# Editing a 73-residue minibinder against a C3H1-type domain-containing protein

The target is a C3H1-type domain-containing protein from an unclassified member of the Bacillota.

Target sequence: MSDMKLDILQLCVSPFRNEKITINEMSLDLGGIIDDYHRQKDALVTLLPLDTWQKVSSDPYALCVRRFYAHILSTDYDNNALPLDTCLKSGNIELQVVAFGKTCHKDDGCKYHHSEEGCPLMRKTRFLRILSEGTLSVNDRLEVSVCSNMQ

Starting binder sequence: MLTPKELKEKIEERLREAGIKVEKLTVRKFRSSDPRVQMFIVEAEPPPGQIDEFLDILEDLGHELGVYIFYEN

Here is the predicted structure of the unmutated complex.
């Protein structure tokens, strides 16, 4: 349970509203991601499996695809993995799960809105608080760890 | 700490300024395990041609107020 490891497959930032770009290296401070439009106090980083995003984003005109993105796209994890307060470490970076689940826009054209299982973004998305400053790179590994704020 | 009522009033003010009428506007808190991170869910039925303008208003308010605002139809 606490030995889970995730590989970072893709990193994304949004330099301007509704513009997302793929980058190889991401710098974080306590105000968020450097060069990201969504910087604010107590900024959050969004984590999602790349496989999940590729399935959802097959329709580029869907409202969620136009308006949502994850900063860290990783290898997959079970729906129940990474519960609230879980910490993930890579080098000097420490991130903590503080919320999960993207809300559903109930777009009538969305194939997942009407599906029996529901939307994978609701099940897989994690919102992470930044606990330390540093840099993440593609192919880095995030490992579950004891949170430094719990000592 | 921003309340759902206060956020709703700010949303309504911005919608009036933009000339956007939405149906069934409600605001509630969305759970975060960290009390310093305030998250809200906004439910509304904006006109179909104005959904992106409505969502831009929510993003702007979230950024200005230092909170996270999620949309649910």
């Amino acid at each position: 349970m606490s030995d889970m490891k995730l590989d970072i497959l893709q990193l994304c930032v949004s330099p301007f509203r509704n513009e997302k770009i793929t980058i190889n290296e991401m710098s974080l401070d306590l105000g968020g991601i450097i060069d990201d439009y969504h910087r604010q106090k107590d900024a959050l980083v969004t984590l999602l499996p790349l496989d999940t995003w590729q399935k959802v984003s097959s329709d580029p005109y869907a409202l969620c695809v136009r308006r949502f993105y994850a900063h860290i796209l990783s290898t997959d994890y079970d729906n129940n993995a990474l519960p609230l307060d879980t910490c993930l470490k890579s080098g000097n970076i420490e991130l903590q799960v503080v919320a999960f689940g993207k809300t559903c826009h109930k777009d009538d054209g969305c194939k997942y809105h009407h599906s029996e299982e529901g939307c994978p973004l609701m099940r897989k998305t994690r919102f992470l608080r930044i606990l330390s400053e540093g840099t993440l790179s593609v192919n880095d590994r995030l490992e579950v760890s004891v949170c430094s704020n719990m000592q | 700490m921003l309340t759902p009522k206060e956020l709703k009033e700010k949303i309504e003010e911005r919608l009036r300024e933009a000339g956007i009428k939405v149906e069934k506007l409600t605001v509630r808190k969305f759970r975060s395990s960290d009390p310093r991170v305030q998250m809200f869910i906004v439910e509304a039925e904006p006109p179909p041609g104005q959904i992106d303008e409505f969502l831009d208003i929510l993003e702007d308010l979230g950024h200005e107020l230092g909170v996270y605002i999620f949309y649910e139809n």

Every structure and every outcome below was computed, not measured, so "better" and "worse" describe predictions about binding.

## E59Q and D60N

Both edits sat on the binder's second helix and swapped an acid for its uncharged amide. E59 had formed salt bridges with the target's R17 and R67, and D60 had formed one with R17.

The predicted effect was strongly negative, and the starting design remained the best so far. The model no longer settled on a trustworthy placement for the variant, so there are no new contacts to read. A likely reason is charge: an amide is polar but cannot form a salt bridge with arginine. The two edits came together, so their shares can't be separated.

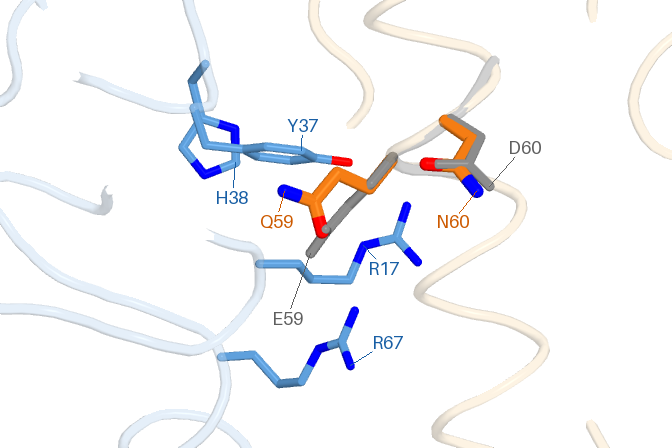
E59Q and D60N in orange, laid onto the earlier design's pose, with the old side chains in gray and the target's R17, Y37, H38 and R67 in blue. The close-ups each come from a single predicted structure, whose polar contacts are dashed; the text goes by what most predictions agree on, which may be fewer bonds.

## H63L

H63, further along the same helix, had made a side-chain hydrogen bond to the backbone of the target's R39. The edit replaced it with leucine, which is greasy and cannot make that bond.

This single edit was expected to help, and it was carried forward. L63 packed against the target's Y37 and H38, and the binder's E59 gained a hydrogen bond to Y37. The gain probably reflects nonpolar contact with two ring-bearing side chains, which outweighed the one lost hydrogen bond.

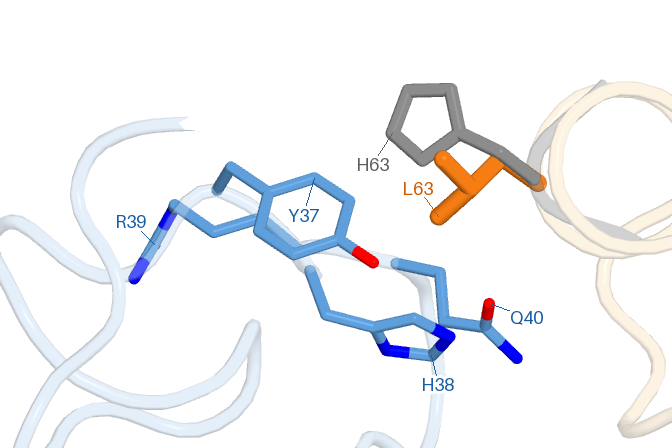
H63L beside the target's Y37, H38, R39 and Q40.

## S32T and V37P

These edits fell in the binder loop that leads into its second strand. S32 had made only slight contact with the target's V98, while V37 had packed on L44.

The pair was predicted to improve binding, and both edits joined the best design so far. T32 now made a side-chain hydrogen bond to the backbone of V98, and P37 touched D42 as well as L44. Nearby, R36 gained a backbone hydrogen bond to R129 and M39 reached L44, though D34 lost its packing on V98 and E72 its packing on K106. Proline's restricted backbone may have suited this loop, but the variant does not show which edit mattered more.

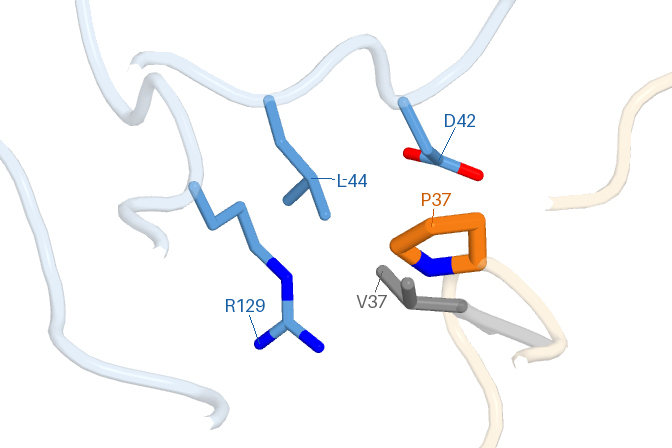
V37P with the target's D42, L44 and R129.

## I51V and D56H

Both positions lie on the second helix. I51 had packed on the target's L63. D56 had packed on R17 and formed salt bridges with R17 and R67.

The predicted effect was negative, and by a wide margin, so neither edit was kept. V51 held no steady contact with the target, and H56 still packed on R17 but formed no salt bridge. D34 and E72 picked up packing on R129 and T103, while R36, L55 and F70 each lost some. The simplest inference is that a shorter side chain at 51 and a weaker charge partner at 56 both cost something, in proportions unknown.

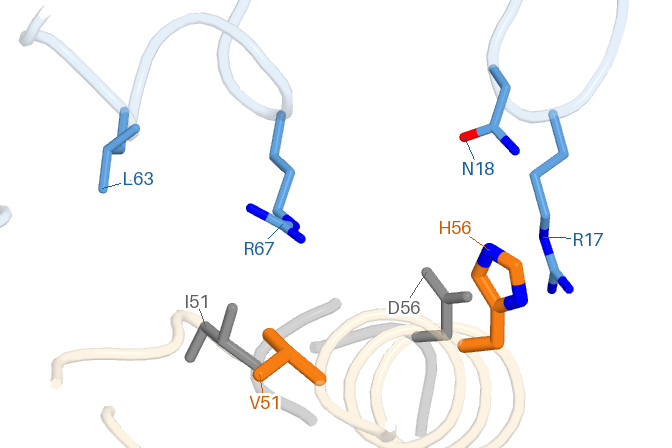
I51V and D56H with the target's R17, N18, L63 and R67.

## D34S and Y71W

D34, in the loop before strand two, had formed a salt bridge with the target's R129. Y71, on the third strand, had packed on H105, and its backbone had hydrogen-bonded to T103 and H105.

Together the edits were expected to help, and both were carried forward. S34 kept a hydrogen bond to R129 and packed on V98. W71 kept the backbone bonds and the packing on H105, and added contact with L63. F30 also gained packing on T103, while R36 lost its contacts with R129 and L55 its packing on L63. Tryptophan's larger aromatic surface probably accounts for the added reach to L63, but the overall gain belongs to the pair.

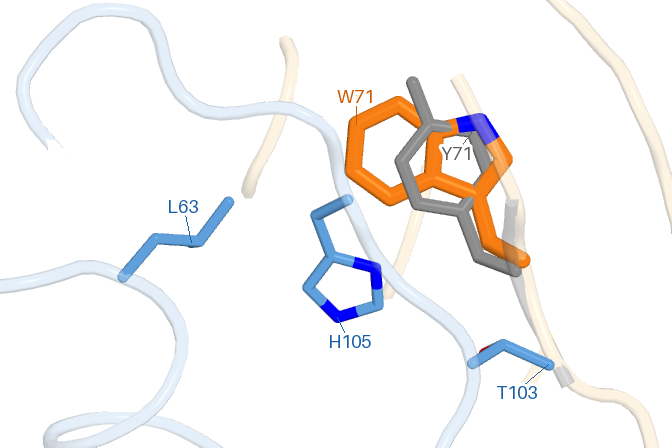
Y71W with the target's L63, T103 and H105.

## L55F and E72A

L55, on the second helix, was packing on the target's R67. E72, near the end of the third strand, was packing on K106. One edit enlarged a greasy side chain and the other removed an acid.

The predicted effect was close to nil, and the best design so far stayed as it was. F55 touched L63, R67 and H105, a broader set than before, whereas A72 only grazed T103 and C104. N73 gained a side-chain hydrogen bond to the backbone of H105. Gains at one site may have offset losses at the other, though the contacts cannot prove it.

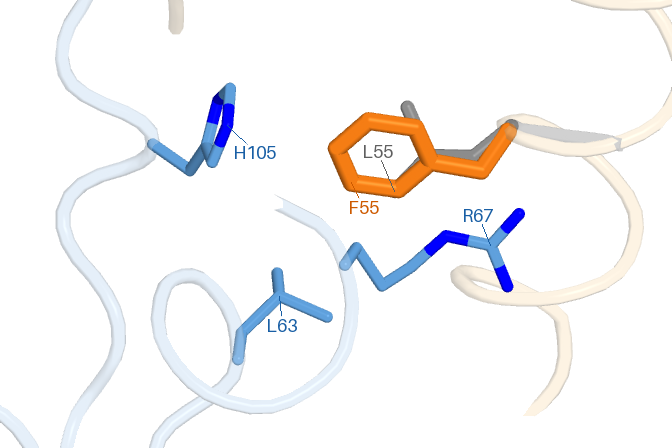
L55F with the target's L63, R67 and H105.

## P37L and E59S

P37 was packing on the target's D42 and L44. E59 was holding salt bridges with R17 and R67 and a hydrogen bond to Y37. The edits put a flexible greasy residue in the loop and a short, uncharged one on the helix.

This variant was expected to hurt badly, and it was set aside. L37 made only a slight contact with V98, and S59 only a slight one with K41. Packing by F30 on T103, M39 on F127 and D56 on R17 disappeared too. Serine is too short and lacks the charge to replace glutamate's salt bridges, which probably explains part of the loss.

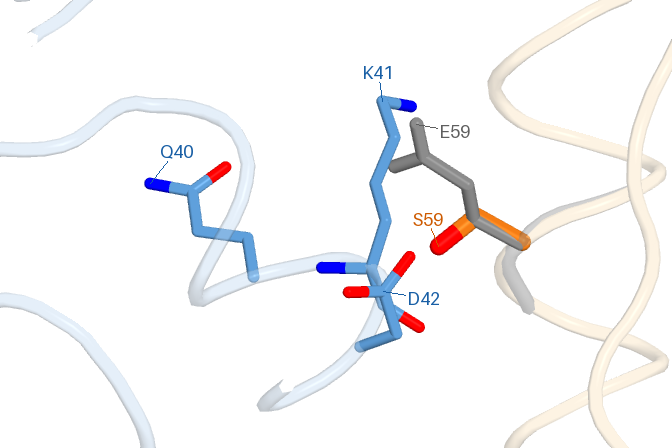
E59S, with the old binder laid onto the new pose, near the target's Q40, K41 and D42.

## R31G and D60A

R31, in the loop before strand two, had only light contact with the target's L84, V98 and A99. D60 was forming its salt bridge with R17. Both edits cut the side chain back to almost nothing.

The prediction turned sharply against the variant, and the best design so far was retained. No reliable placement emerged, so the new contacts are unknown. Losing the acid opposite R17 is a plausible cause, but glycine's added flexibility at 31 could have contributed.

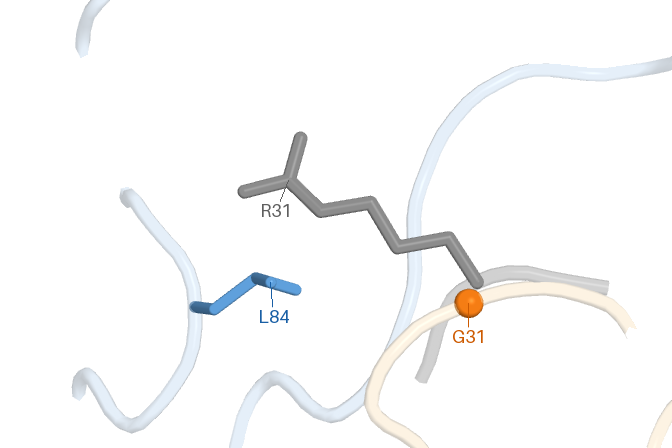
R31G, laid onto the earlier design's pose, with the target's L84.

## R36K and W71L

R36, in the loop, was packing on the target's D42 and forming a salt bridge with it, while sitting near the like-charged R129. W71 was packing on L63 and H105, with backbone hydrogen bonds to T103 and H105.

Little change was predicted, and the edits were not adopted. K36 still packed on D42, but without the salt bridge. L71 kept the backbone bonds and the packing on H105 and lost L63. N73 gained hydrogen bonds to the backbones of C104 and H105, which may have compensated. The result leaves it uncertain how much the tryptophan itself contributes.

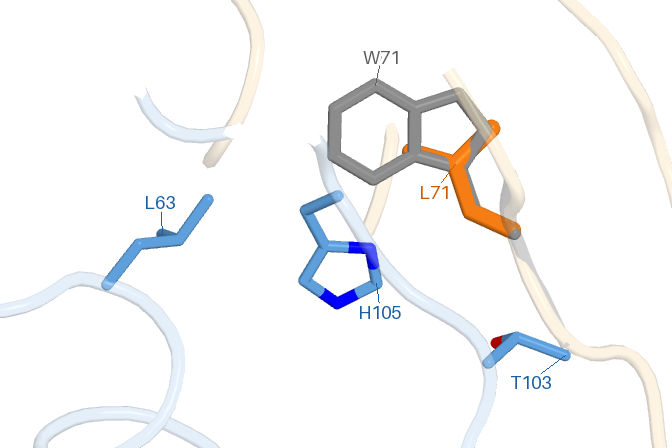
W71L with the target's L63, T103 and H105.

## E59G and E72P

E59 was bridging R17 and R67 and hydrogen-bonding to Y37. E72 was packing on K106. Glycine has no side chain to offer, and proline cannot donate a backbone hydrogen bond.

The pair was expected to do serious harm, and the best design so far was unchanged. The model gave no dependable pose. Glycine removes the acid and tends to loosen a helix, while proline can disrupt a strand, so either edit could be responsible.

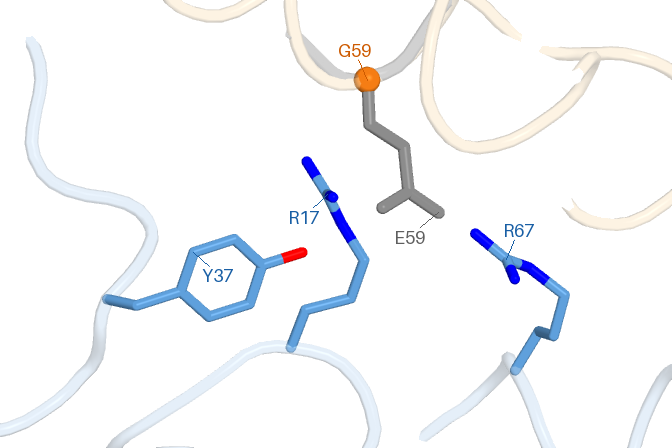
E59G, laid onto the earlier design's pose, with the target's R17, Y37 and R67.

## R36K and F70Y

R36 was again the residue paired with D42. F70, on the third strand, was packing on the target's T103 and F127. Its replacement, tyrosine, keeps the ring and adds a hydroxyl.

The variant came out about level with the best design so far, which was kept. K36 packed on D42 without a salt bridge, and Y70 packed on the same two residues as before. E59 gained packing on R17, and F30 lost its packing on T103. Keeping the aromatic ring probably preserved the contact at 70, with the hydroxyl bringing no evident benefit.

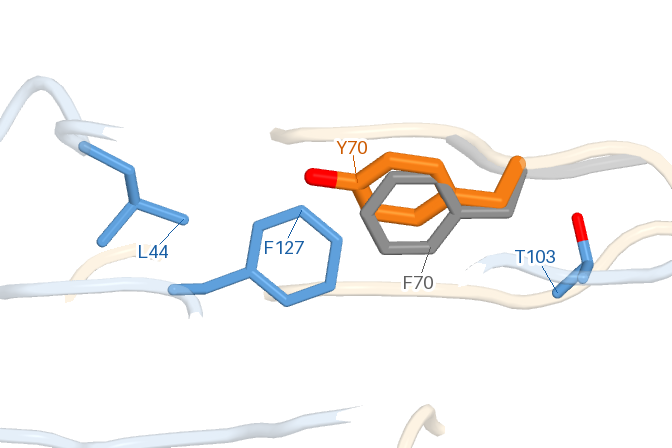
F70Y with the target's L44, T103 and F127.

## D56S and D60S

These helix residues both faced the target's R17. D56 packed on it and formed salt bridges with R17 and R67, and D60 formed a salt bridge with R17. The edits replaced both acids with small, neutral serines.

The predicted effect was heavily negative, and neither edit was kept. The variant's placement was too uncertain to yield contacts. Removing two negative charges opposite arginines is the likely reason, though the pair does not rank one aspartate above the other.

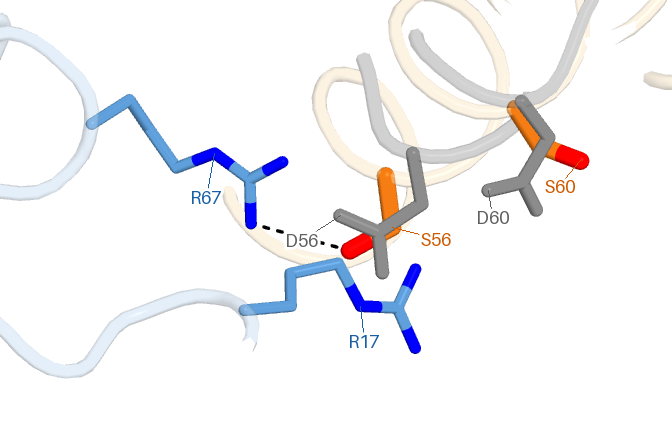
D56S and D60S with the target's R17 and R67.

## L55Q and D60E

L55 was packing on R67, and D60 was bridging R17. One edit made a greasy position polar. The other kept the negative charge but lengthened the side chain.

The variant was predicted to be far worse, and the best design so far stood. Again there was no credible pose to inspect. Glutamine's polarity may suit position 55 poorly, and glutamate's extra length may not fit at 60. The pairing leaves both possibilities open.

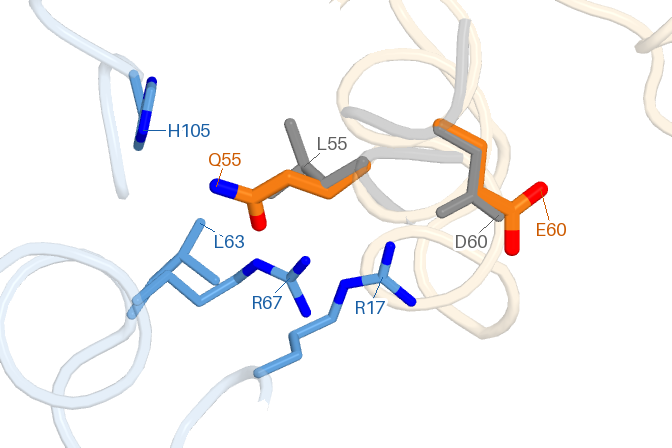
L55Q and D60E, laid onto the earlier design's pose, with the target's R17, L63, R67 and H105.

## L63M

L63 was packing on the target's Y37 and H38. Methionine is similarly greasy but more flexible.

This lone edit was expected neither to help nor to hurt, so leucine was retained. M63 packed on the same two residues. The similar nonpolar character of the two side chains is the likely reason.

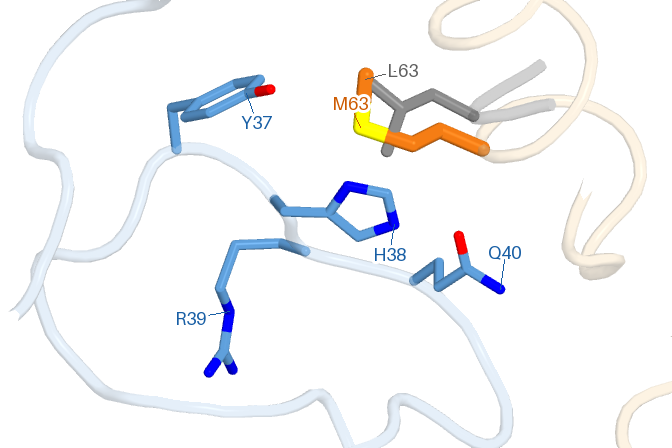
L63M with the target's Y37, H38, R39 and Q40.

## Y68R and N73Q

Y68, on the third strand, was packing on the target's H38, Q40 and L44, with hydrogen bonds to H38 and to the backbone of L44. N73, at the binder's end, was packing on H105.

The predicted effect was negative, and both edits were dropped. R68 formed a salt bridge with D42 but lay against the like-charged K41, and the tyrosine's contacts were gone. Q73 made hydrogen bonds at H105 and K106. E59 and D52 gained contacts, while F30, M39 and D56 lost some. Charge repulsion from K41 probably offset part of what D42 offered.

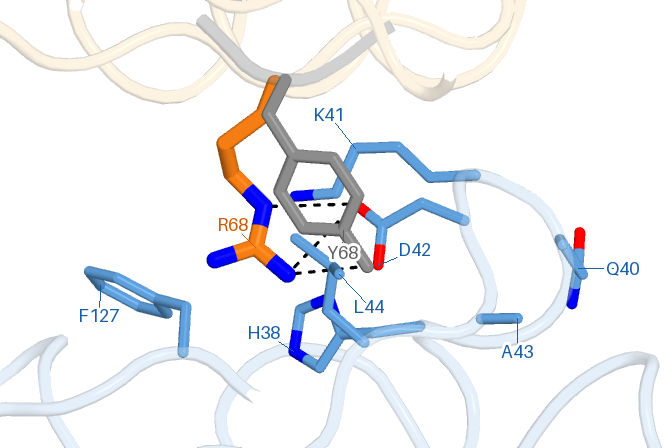
Y68R with the target's H38, Q40, K41, D42, A43, L44 and F127.

## P37L and N73Q

P37 was packing on D42 and L44, and N73 on H105. The edits exchanged the loop's proline for leucine and lengthened the terminal amide.

The pair was expected to hurt, and the best design so far kept its proline and asparagine. L37 touched L44 but not D42, and Q73 made a backbone hydrogen bond to K106. F30 lost its packing on A99, and M39 its packing on F127. Leucine's greater flexibility may have unsettled the loop, but N73Q could share the blame.

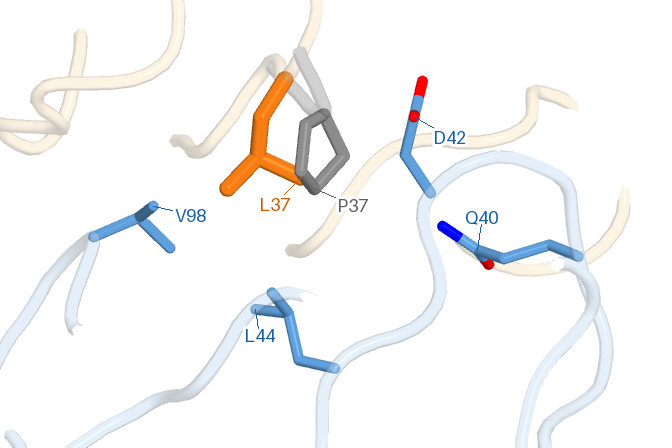
P37L with the target's Q40, D42, L44 and V98.

## Y68W

Y68 was still packing on H38, Q40 and L44 and hydrogen-bonding to H38 and to the backbone of L44. Tryptophan offers a larger aromatic surface but lacks tyrosine's hydroxyl.

The predicted effect was negative, and here a single edit was responsible. W68 packed on H38, K41, L44 and F127, but both hydrogen bonds were gone. E59 and L63 gained packing on R17 and Q40. The lost hydrogen bonds probably mattered more than the added surface.

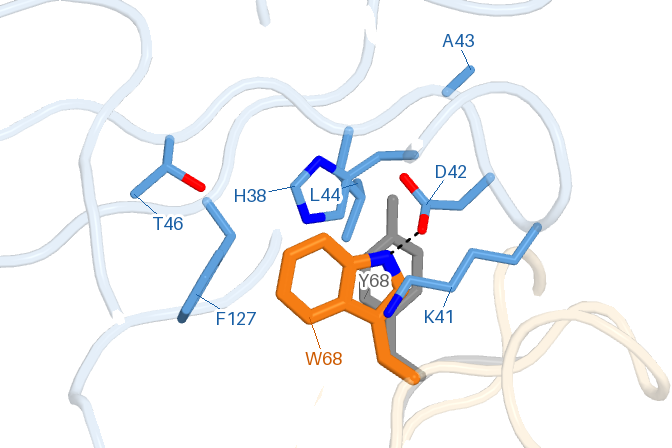
Y68W with the target's H38, K41, D42, A43, L44, T46 and F127.

## The best design

The best design of the run carries S32T, D34S, V37P, H63L and Y71W. It was predicted to be far better than the start, with a confidently modelled interface.

Final binder sequence: MLTPKELKEKIEERLREAGIKVEKLTVRKFRTSSPRPQMFIVEAEPPPGQIDEFLDILEDLGLELGVYIFWEN

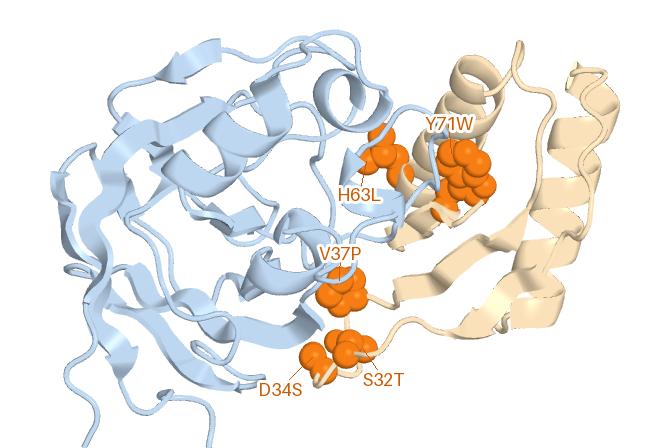
The whole final complex, with the target in pale blue, the binder in pale orange and the side chains that differ from the start as orange spheres.

## What this target wants from a binder

The predictions favor an acidic face on the second helix. D52, D56, E59 and D60 meet the target's R17, R66 and R67. Every variant that altered 56, 59 or 60 fared far worse, including the one with D60E, which kept the charge. Each of those edits had a partner, so the individual costs remain uncertain; D52 was never changed.

Among these acids, the helix also needs greasy contacts. Position 63 is the clearest case: leucine beat histidine, and methionine matched leucine, beside Y37 and H38. I51 packs on L63 of the target, and its one change, to valine, came in a much worse pair. At 55, phenylalanine was tolerated in its pair, whereas glutamine appeared in a very poor one.

In the loop, the predictions favor threonine at 32, serine at 34 and proline at 37, although all three arrived in pairs. Both variants that returned a greasy, flexible residue to 37 did worse. Lysine at 36 was tolerated twice, despite losing the salt bridge with D42.

On the strands, tyrosine at 68 is best left alone, since it both packs and hydrogen-bonds; neither arginine nor tryptophan replaced it well. An aromatic ring suits 70. Tryptophan at 71 arrived with a gain, but leucine there, paired with R36K, scored about level, so its value is less certain.

The main things to avoid are neutralizing the helix acids, trading Y68 for bulk or positive charge, and loosening the loop at 37.